The target is a dUTPase family protein from Clostridium, or possibly one domain of it: MFVNDLFKEQKEFDEKLRINPELTEYKIKARKNLELHVKLSDLANATQCFAYTEDVLPSINDTTIFSKYLDCLRQVLSIGITNHYDNLAELFAQPTEDCLSDQFLNLYIDINDLIISRSEDHFKTLFEDLLTLGSTLGFSEDKIKGGLEKTFN

The starting design is an 85-residue minibinder: GILGRIDRLLRRAAGFLANLDETGALPPEIIQRLRSAAARNEDRAAANRQNQPVLEEVEAELMPILAFLFRAAVANFERQRREEQ

Backbone model:
């Protein structure tokens, strides 16, 4: 998936945000990282990927799942801009045999790897694993790009 | 499968190496061991299933390398946090 235009649109969106002036740059970055954990957990809740009992599950709504997935993508774009990884041109969903719950566990690991050890390689791993999750959820590249476009405008 | 697990170990290790190498804190031996394991994996990946024991050896070698890199990354992160407070 080509991502350079997505970074450009996210940068324009982020430039309009009114940032709390009392927070240091370090604390703002920490808040962005924590918010990615929250957004990923909102998506996990929407999918119910953690259910392991015979209890009746909440209703699952594909529109909600897609909305929460796009929230995760926008947060990753924003984190990439802040860390200067917005020169990446193309990223790929990878083939996977992992079930949905294992993909979420790996995504939490990827977020924390990037937090404790900032690198472009960790960022690419996080972003590509999130694209792989989108493929597992049944979202096409065109659907994802179209959905993101609506959120920017 | 085992190829997917090795790929993930290598991707994670590359990310830690890239960050820690900027600090100059990594022993050259660890860097060379990681490069050697990655090269062996590329050679074995072309052979696929008929080299399963070799792939298991590559995975077993990558595990302690990743553990070392992770511990180094955590130590560096905790030092940075103390400095920001």
């Amino acid at each position: 998936m080509f991502v350079n235009d997505l970074f450009k649109e996210q940068k324009e969106f982020d430039e309009k945000l009114r940032i709390n002036p009392e927070l240091t740059e370090y604390k703002i970055k920490a808040r962005k990282n924590l918010e990615l954990h929250v957004k990923l957990s909102d998506l996990a809740n929407a999918t119910q990927c953690f259910a392991y009992t015979e209890d009746v599950l909440p209703s699952i709504n594909d529109t909600t799942i897609f909305s929460k997935y796009l929230d995760c993508l926008r947060q990753v774009l924003s984190i990439g801009i802040t860390n200067h990884y917005d020169n990446l041109a193309e990223l790929f969903a990878q083939p996977t045999e992992d079930c949905l719950s294992d993909q979420f566990l790996n995504l939490y690991i990827d977020i924390n790897d990037l937090i404790i050890s900032r690198s472009e390689d960790h960022f690419k791993t996080l972003f590509e694993d999130l694209l792989t999750l989108g493929s597992t959820l049944g979202f096409s590249e065109d659907k994802i790009k179209g959905g993101l476009e609506k959120t920017f405008n | 499968g085992i190829l997917g697990r090795i790929d993930r170990l290598l991707r994670r290790a590359a990310g830690f190496l890239a960050n820690l190498d900027e600090t100059g804190a990594l022993p050259p031996e660890i860097i060379q061991r990681l490069r050697s394991a990655a090269a062996r994996n590329e050679d074995r990946a072309a052979a696929n299933r008929q080299n399963q024991p070799v792939l298991e050896e590559v995975e077993a070698e990558l595990m302690p390398i990743l553990a070392f890199l992770f511990r180094a990354a955590v130590a560096n992160f905790e030092r940075q946090r103390r400095e920001e407070q």

The site is mostly helical. It offers acidic side chains (Asp110, Asp113, Asp121 and Asp129), a hydrophobic patch at Ile115 and Ile116, and a polar loop from Ser117 to Ser119, with His122 nearby. The binder's first helix makes most of the polar contacts, while its third covers the hydrophobic patch and reaches the target's Tyr26.

All structures and binding outcomes here are computed, not measured. Each design is built from and compared with the best one so far, called the template.

Q: What does R11Q do in the first helix?

A: The design is predicted to bind far worse. In the template, the binder's Arg11 forms a salt bridge with the target's Asp129; with glutamine there, the binder has no reliable placement. Glutamine is polar but neutral, which suggests that positive charge matters beside this acidic part of the target.

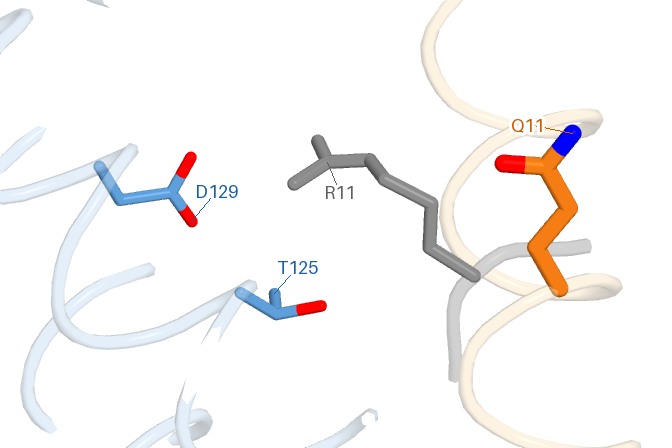
R11Q laid onto the template's pose near Thr125 and Asp129, with the old side chain gray, the new one orange and target residues blue. Throughout, dashed lines are the polar contacts of just the one model drawn; only those that persist from model to model count as bonds in the text.

Q: How does F16Y/F77I fare?

A: Predicted binding is worse. The binder's Tyr16 keeps the phenylalanine's contacts with the target's Asp113, Ile116, Ser117 and His122, and adds a hydrogen bond to Asp113. Binder Arg12 also gains contacts with target Ile109 and His122. However, Ile77 reaches only the target's Ile116, where Phe77 also covered Ile115, and binder Asn19 loses its hydrogen bond to target Ser117. These losses may outweigh the gains, though neither substitution is tested alone.

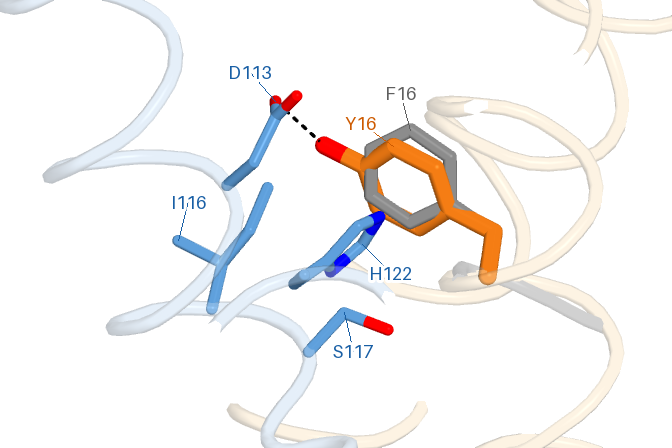
F16Y among the target's Asp113, Ile116, Ser117 and His122.

Q: What happens with G1N/G15T/N19Y?

A: This design is expected to bind far worse, and its position on the target is uncertain. In the template, the backbones of Gly1 and Gly15 hydrogen-bond to the target's Glu97 and Ser119, respectively, while Asn19 bonds to target Ser117 and the Arg118 backbone. Larger side chains at 15 and 19 may crowd this close approach to the loop.

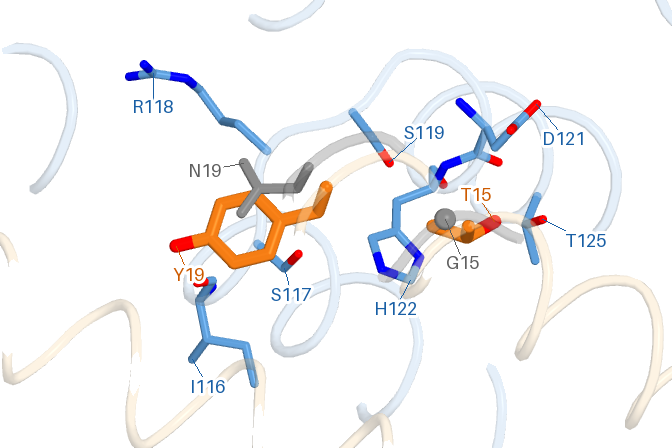
N19Y and G15T laid onto the template's pose, beside the target's Ser117, Arg118, Ser119 and His122.

Q: And A14P/P64E/F77H?

A: It is predicted to bind far worse, with no dependable complex. The template's Ala14 only grazes the target's Asp121, Pro64 makes no lasting contact, and Phe77 lies against target Ile115 and Ile116. Proline could disrupt the first helix, and histidine may be too polar for the isoleucines, but these effects cannot be separated.

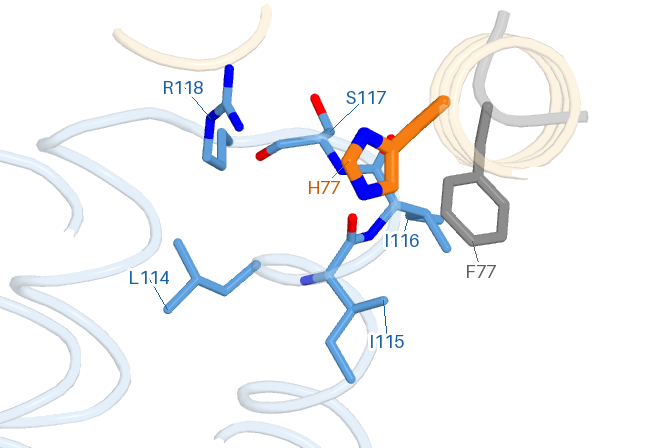
F77H overlaid on the template's pose near the target's Ile115 and Ile116.

Q: What comes of F16I/A18S/F77I?

A: The prediction is far worse binding, without a trustworthy placement. The binder gives up the Phe16 ring beside the target's His122 and the Phe77 ring on the hydrophobic patch, whereas Ala18 has little contact to lose. Branched isoleucine may be a poor stand-in for a broad, flat ring at either position.

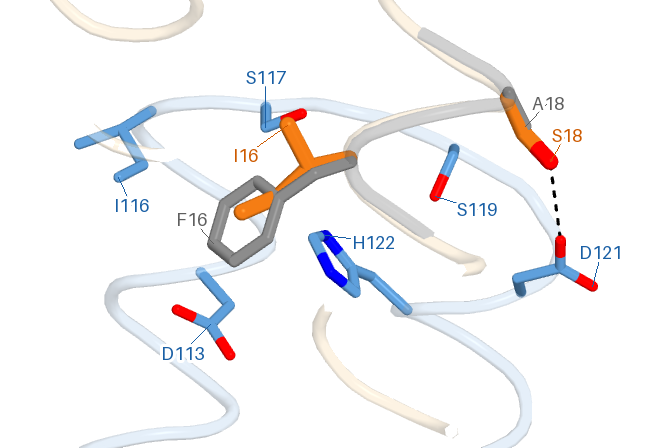
F16I and A18S with the target's Asp113, Ile116, Ser119 and His122.

Q: How does R11N/A14Y/F16Q compare?

A: Modelled binding is far worse, and the new contacts cannot be read reliably. The design removes the binder's charge facing target Asp129, adds bulk near Asp121 and takes away the ring against His122. The charge loss echoes R11Q, although any of the substitutions could contribute.

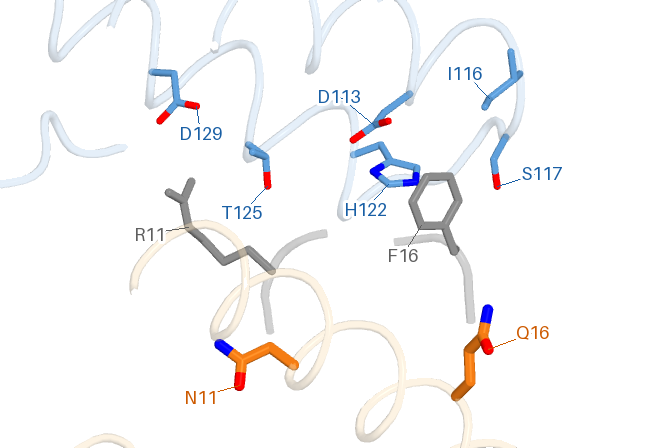
F16Q and R11N laid onto the template's pose, with the target's Asp113, His122 and Asp129.

Q: What about E42K/R71P/E84A, in the second and third helices?

A: The design is predicted to bind far worse and finds no convincing position. Of the residues replaced, only the binder's Glu84 steadily touches the target, at Tyr26. Proline can strain a helix, but the contacts do not explain so large a drop.

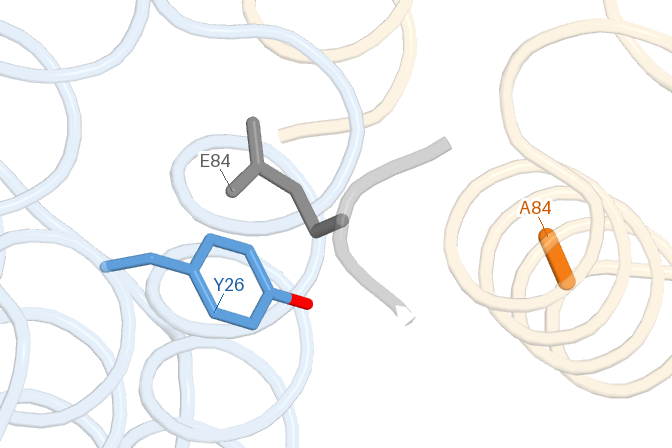
E84A overlaid on the template's pose beside the target's Tyr26.

Q: What is the effect of G1N/R12I/G15I?

A: Binding is expected to be far worse, with the complex left uncertain. The template's Arg12 forms a salt bridge with the target's Asp113, which isoleucine cannot do. Ile15 also puts a branched side chain where glycine brings the binder's backbone up to target Ser119, so lost charge and crowding are both plausible causes.

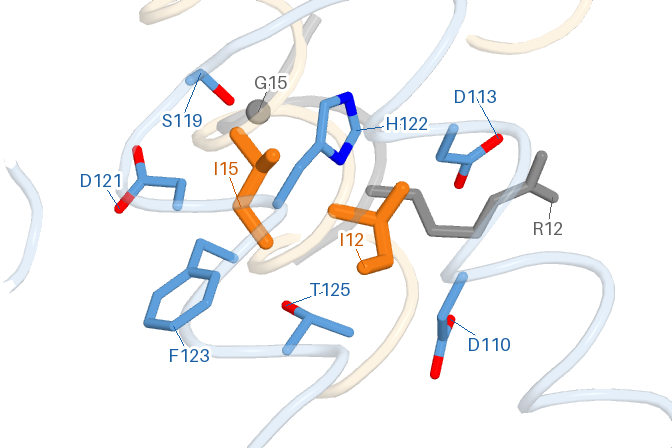
R12I and G15I laid onto the template's pose near the target's Asp110, Asp113, Ser119 and His122.

Q: Where does R8V/A14Y/N19D lead?

A: To far worse predicted binding, and no reliable placement. The template's Arg8 rests against the target's Asn106, hydrogen-bonds to its side chain and backbone, and forms salt bridges with Asp110 and Asp129. Valine has neither the reach nor the charge for that network. This is a likely cause, though the binder's Asp19 also brings negative charge to an acidic site and Tyr14 adds bulk.

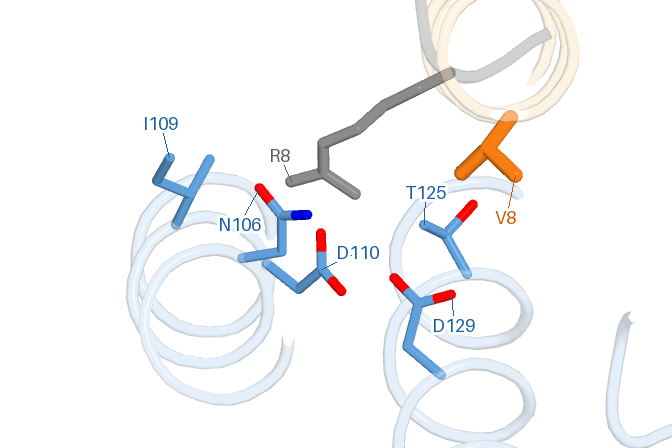
R8V overlaid on the template's pose, with the target's Asn106, Asp110 and Asp129.

Q: What does F77Y do on its own?

A: It is predicted to bind better, and this design becomes the template. The binder's Tyr77 covers the target's Ile115 and Ile116 just as phenylalanine does. The added hydroxyl shows no new hydrogen bond, so the contacts leave the gain unexplained.

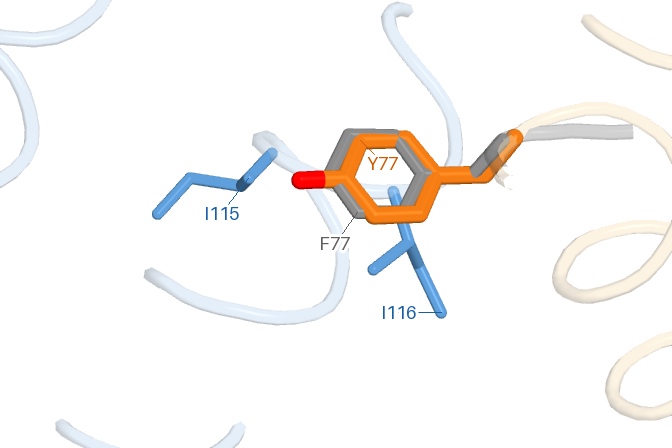
F77Y against the target's Ile115 and Ile116.

Q: How does F16H/I30E/E84A turn out?

A: Predicted binding is better, and all three substitutions carry forward. The binder's His16 keeps a ring against the target's Asp113, Ser117 and His122, loses contact with Ile116 and gains a hydrogen bond to Ser117, while binder Asn19 loses its own bond to that serine. Ala84 still meets target Tyr26, and position 30 has no steady contact before or after. A polar ring plausibly suits the surroundings of position 16, but the gain belongs to the set.

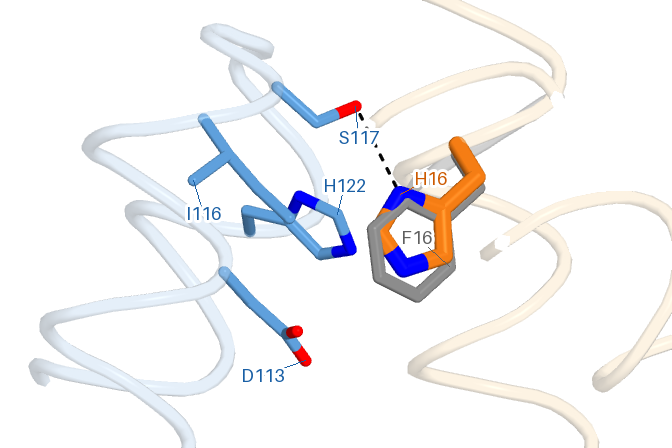
F16H among the target's Asp113, Ile116, Ser117 and His122.

Q: What follows from R81K?

A: The design is predicted to bind worse, so Arg81 stays. Both side chains are positive, and both only brush the target's Tyr26. The contacts offer no clear reason for the difference.

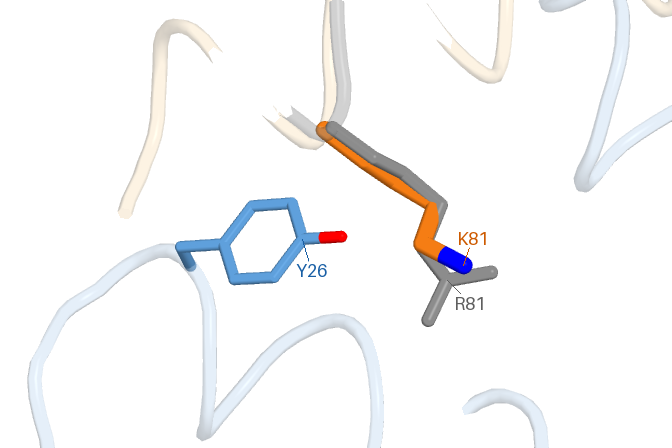
R81K near the target's Tyr26.

Q: And N19Y/A73L?

A: Computed binding is far worse, with no dependable complex. The template's Asn19 fits against the target's Ser117 and Arg118 and hydrogen-bonds to the Arg118 backbone, while Ala73 lightly touches target Ile116 and Ser117. Both replacements add bulk around this loop, and the poor showing of both designs containing N19Y suggests that room there is limited.

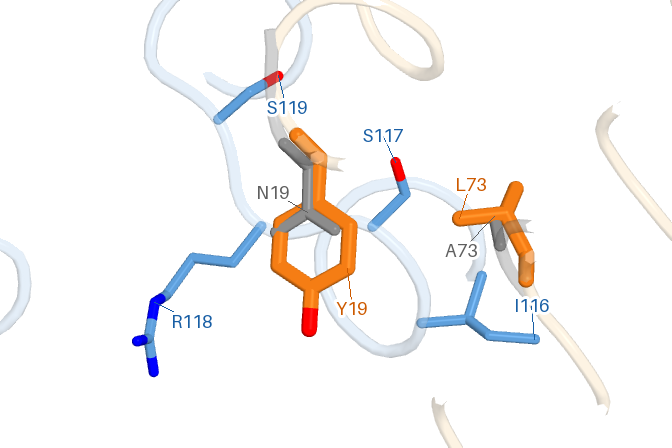
N19Y and A73L beside the target's Ile116, Ser117, Arg118 and Ser119.

Q: What happens with A14K/E42K/R71P?

A: The design is predicted to bind better and takes over as the template. Where Ala14 only grazed the target's Asp121, Lys14 lies against it and forms a salt bridge, a plausible source of the gain. The binder's Lys42 and Pro71 make no lasting target contact. The template now contains all of E42K/R71P/E84A, so that set's earlier result appears to depend on the surrounding sequence.

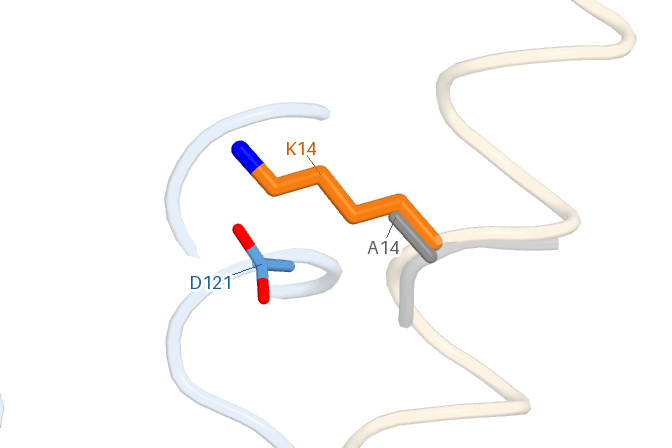
A14K next to the target's Asp121.

Q: What if K14A/H16F/Y77F restores three starting residues?

A: Predicted binding is about the same, and the template is kept. Ala14 loses the salt bridge but still touches the target's Asp121. Phe16 trades the hydrogen bonds that His16 now makes to target Asp113 and Ser117 for contact with Ile116, and Phe77 covers the same isoleucines as tyrosine.

This cautions against crediting the earlier gains to those three side chains alone. Indeed, this design differs from the E42K/R71P/E84A design only by I30E, which points to a contribution from the binder's Glu30 that direct contacts do not explain.

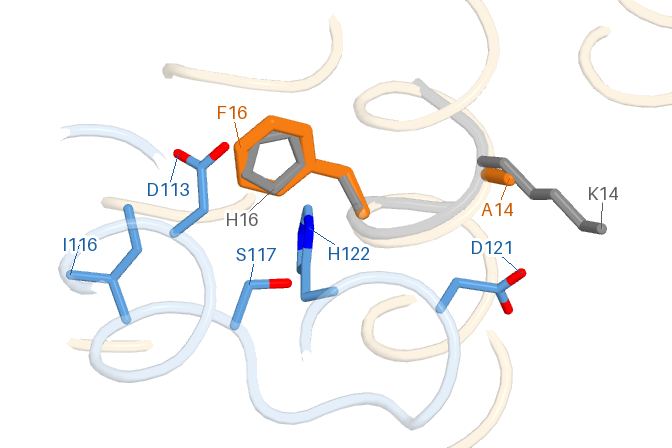
H16F and K14A with the target's Asp113, Ile116, Ser117, Asp121 and His122.

Q: How does R11K/F70V fare?

A: It is predicted to bind better, and both substitutions are kept. The binder's Lys11 gives up the salt bridge to the target's Asp129 and only skims His122 and Thr125, while Val70 loses the phenylalanine's contact with target Ile116. These losses do not explain an improvement. Taken with R11Q, the result suggests that positive charge at 11 may matter more than that particular salt bridge.

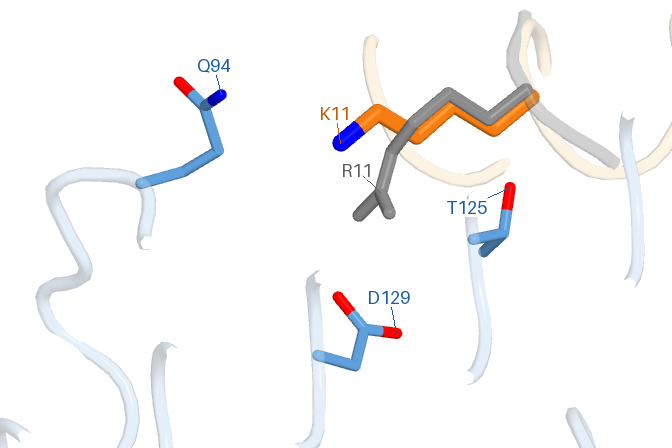
R11K with the target's Gln94, Thr125 and Asp129.

That design is the best overall and is predicted to bind far better than the start, with a confidently modelled interface. It carries R11K/A14K/F16H/I30E/E42K/F70V/R71P/F77Y/E84A.

Its sequence is: GILGRIDRLLKRAKGHLANLDETGALPPEEIQRLRSAAARNKDRAAANRQNQPVLEEVEAELMPILAFLVPAAVANYERQRREAQ

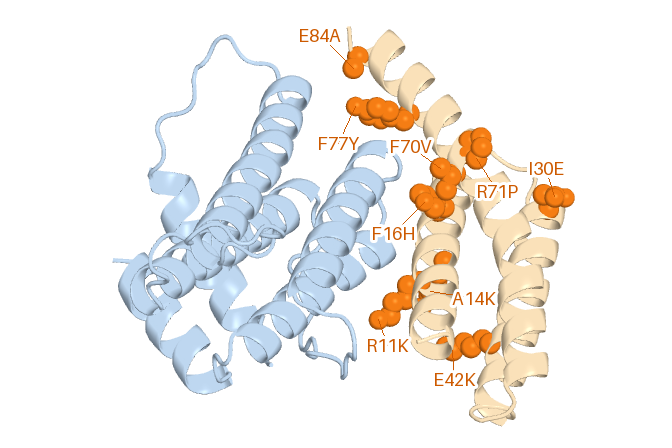
The whole final complex, with the target pale blue, the binder pale orange and side chains that differ from the start as orange spheres.

For this target, the predictions favor a positively charged first helix: Arg8 engaging the target's Asn106, Asp110 and Asp129, Arg12 paired with Asp113, and a positive residue at 11. Lys14 can add a salt bridge to target Asp121, though it appears dispensable. Beside the target's loop, they favor a tiny Gly15 and a compact, hydrogen-bonding Asn19.

They also favor flat rings on the binder: histidine or phenylalanine at 16 against the target's His122, and tyrosine or phenylalanine at 77 over Ile115 and Ile116. Alanine at 84 is enough to meet target Tyr26, and position 70 need not be aromatic. The changes to avoid, mostly inferred from combined substitutions, are removing positive charge at 8, 11 or 12, adding bulk at 15 or 19, putting proline in the first helix, and replacing the rings at 16 or 77 with isoleucine.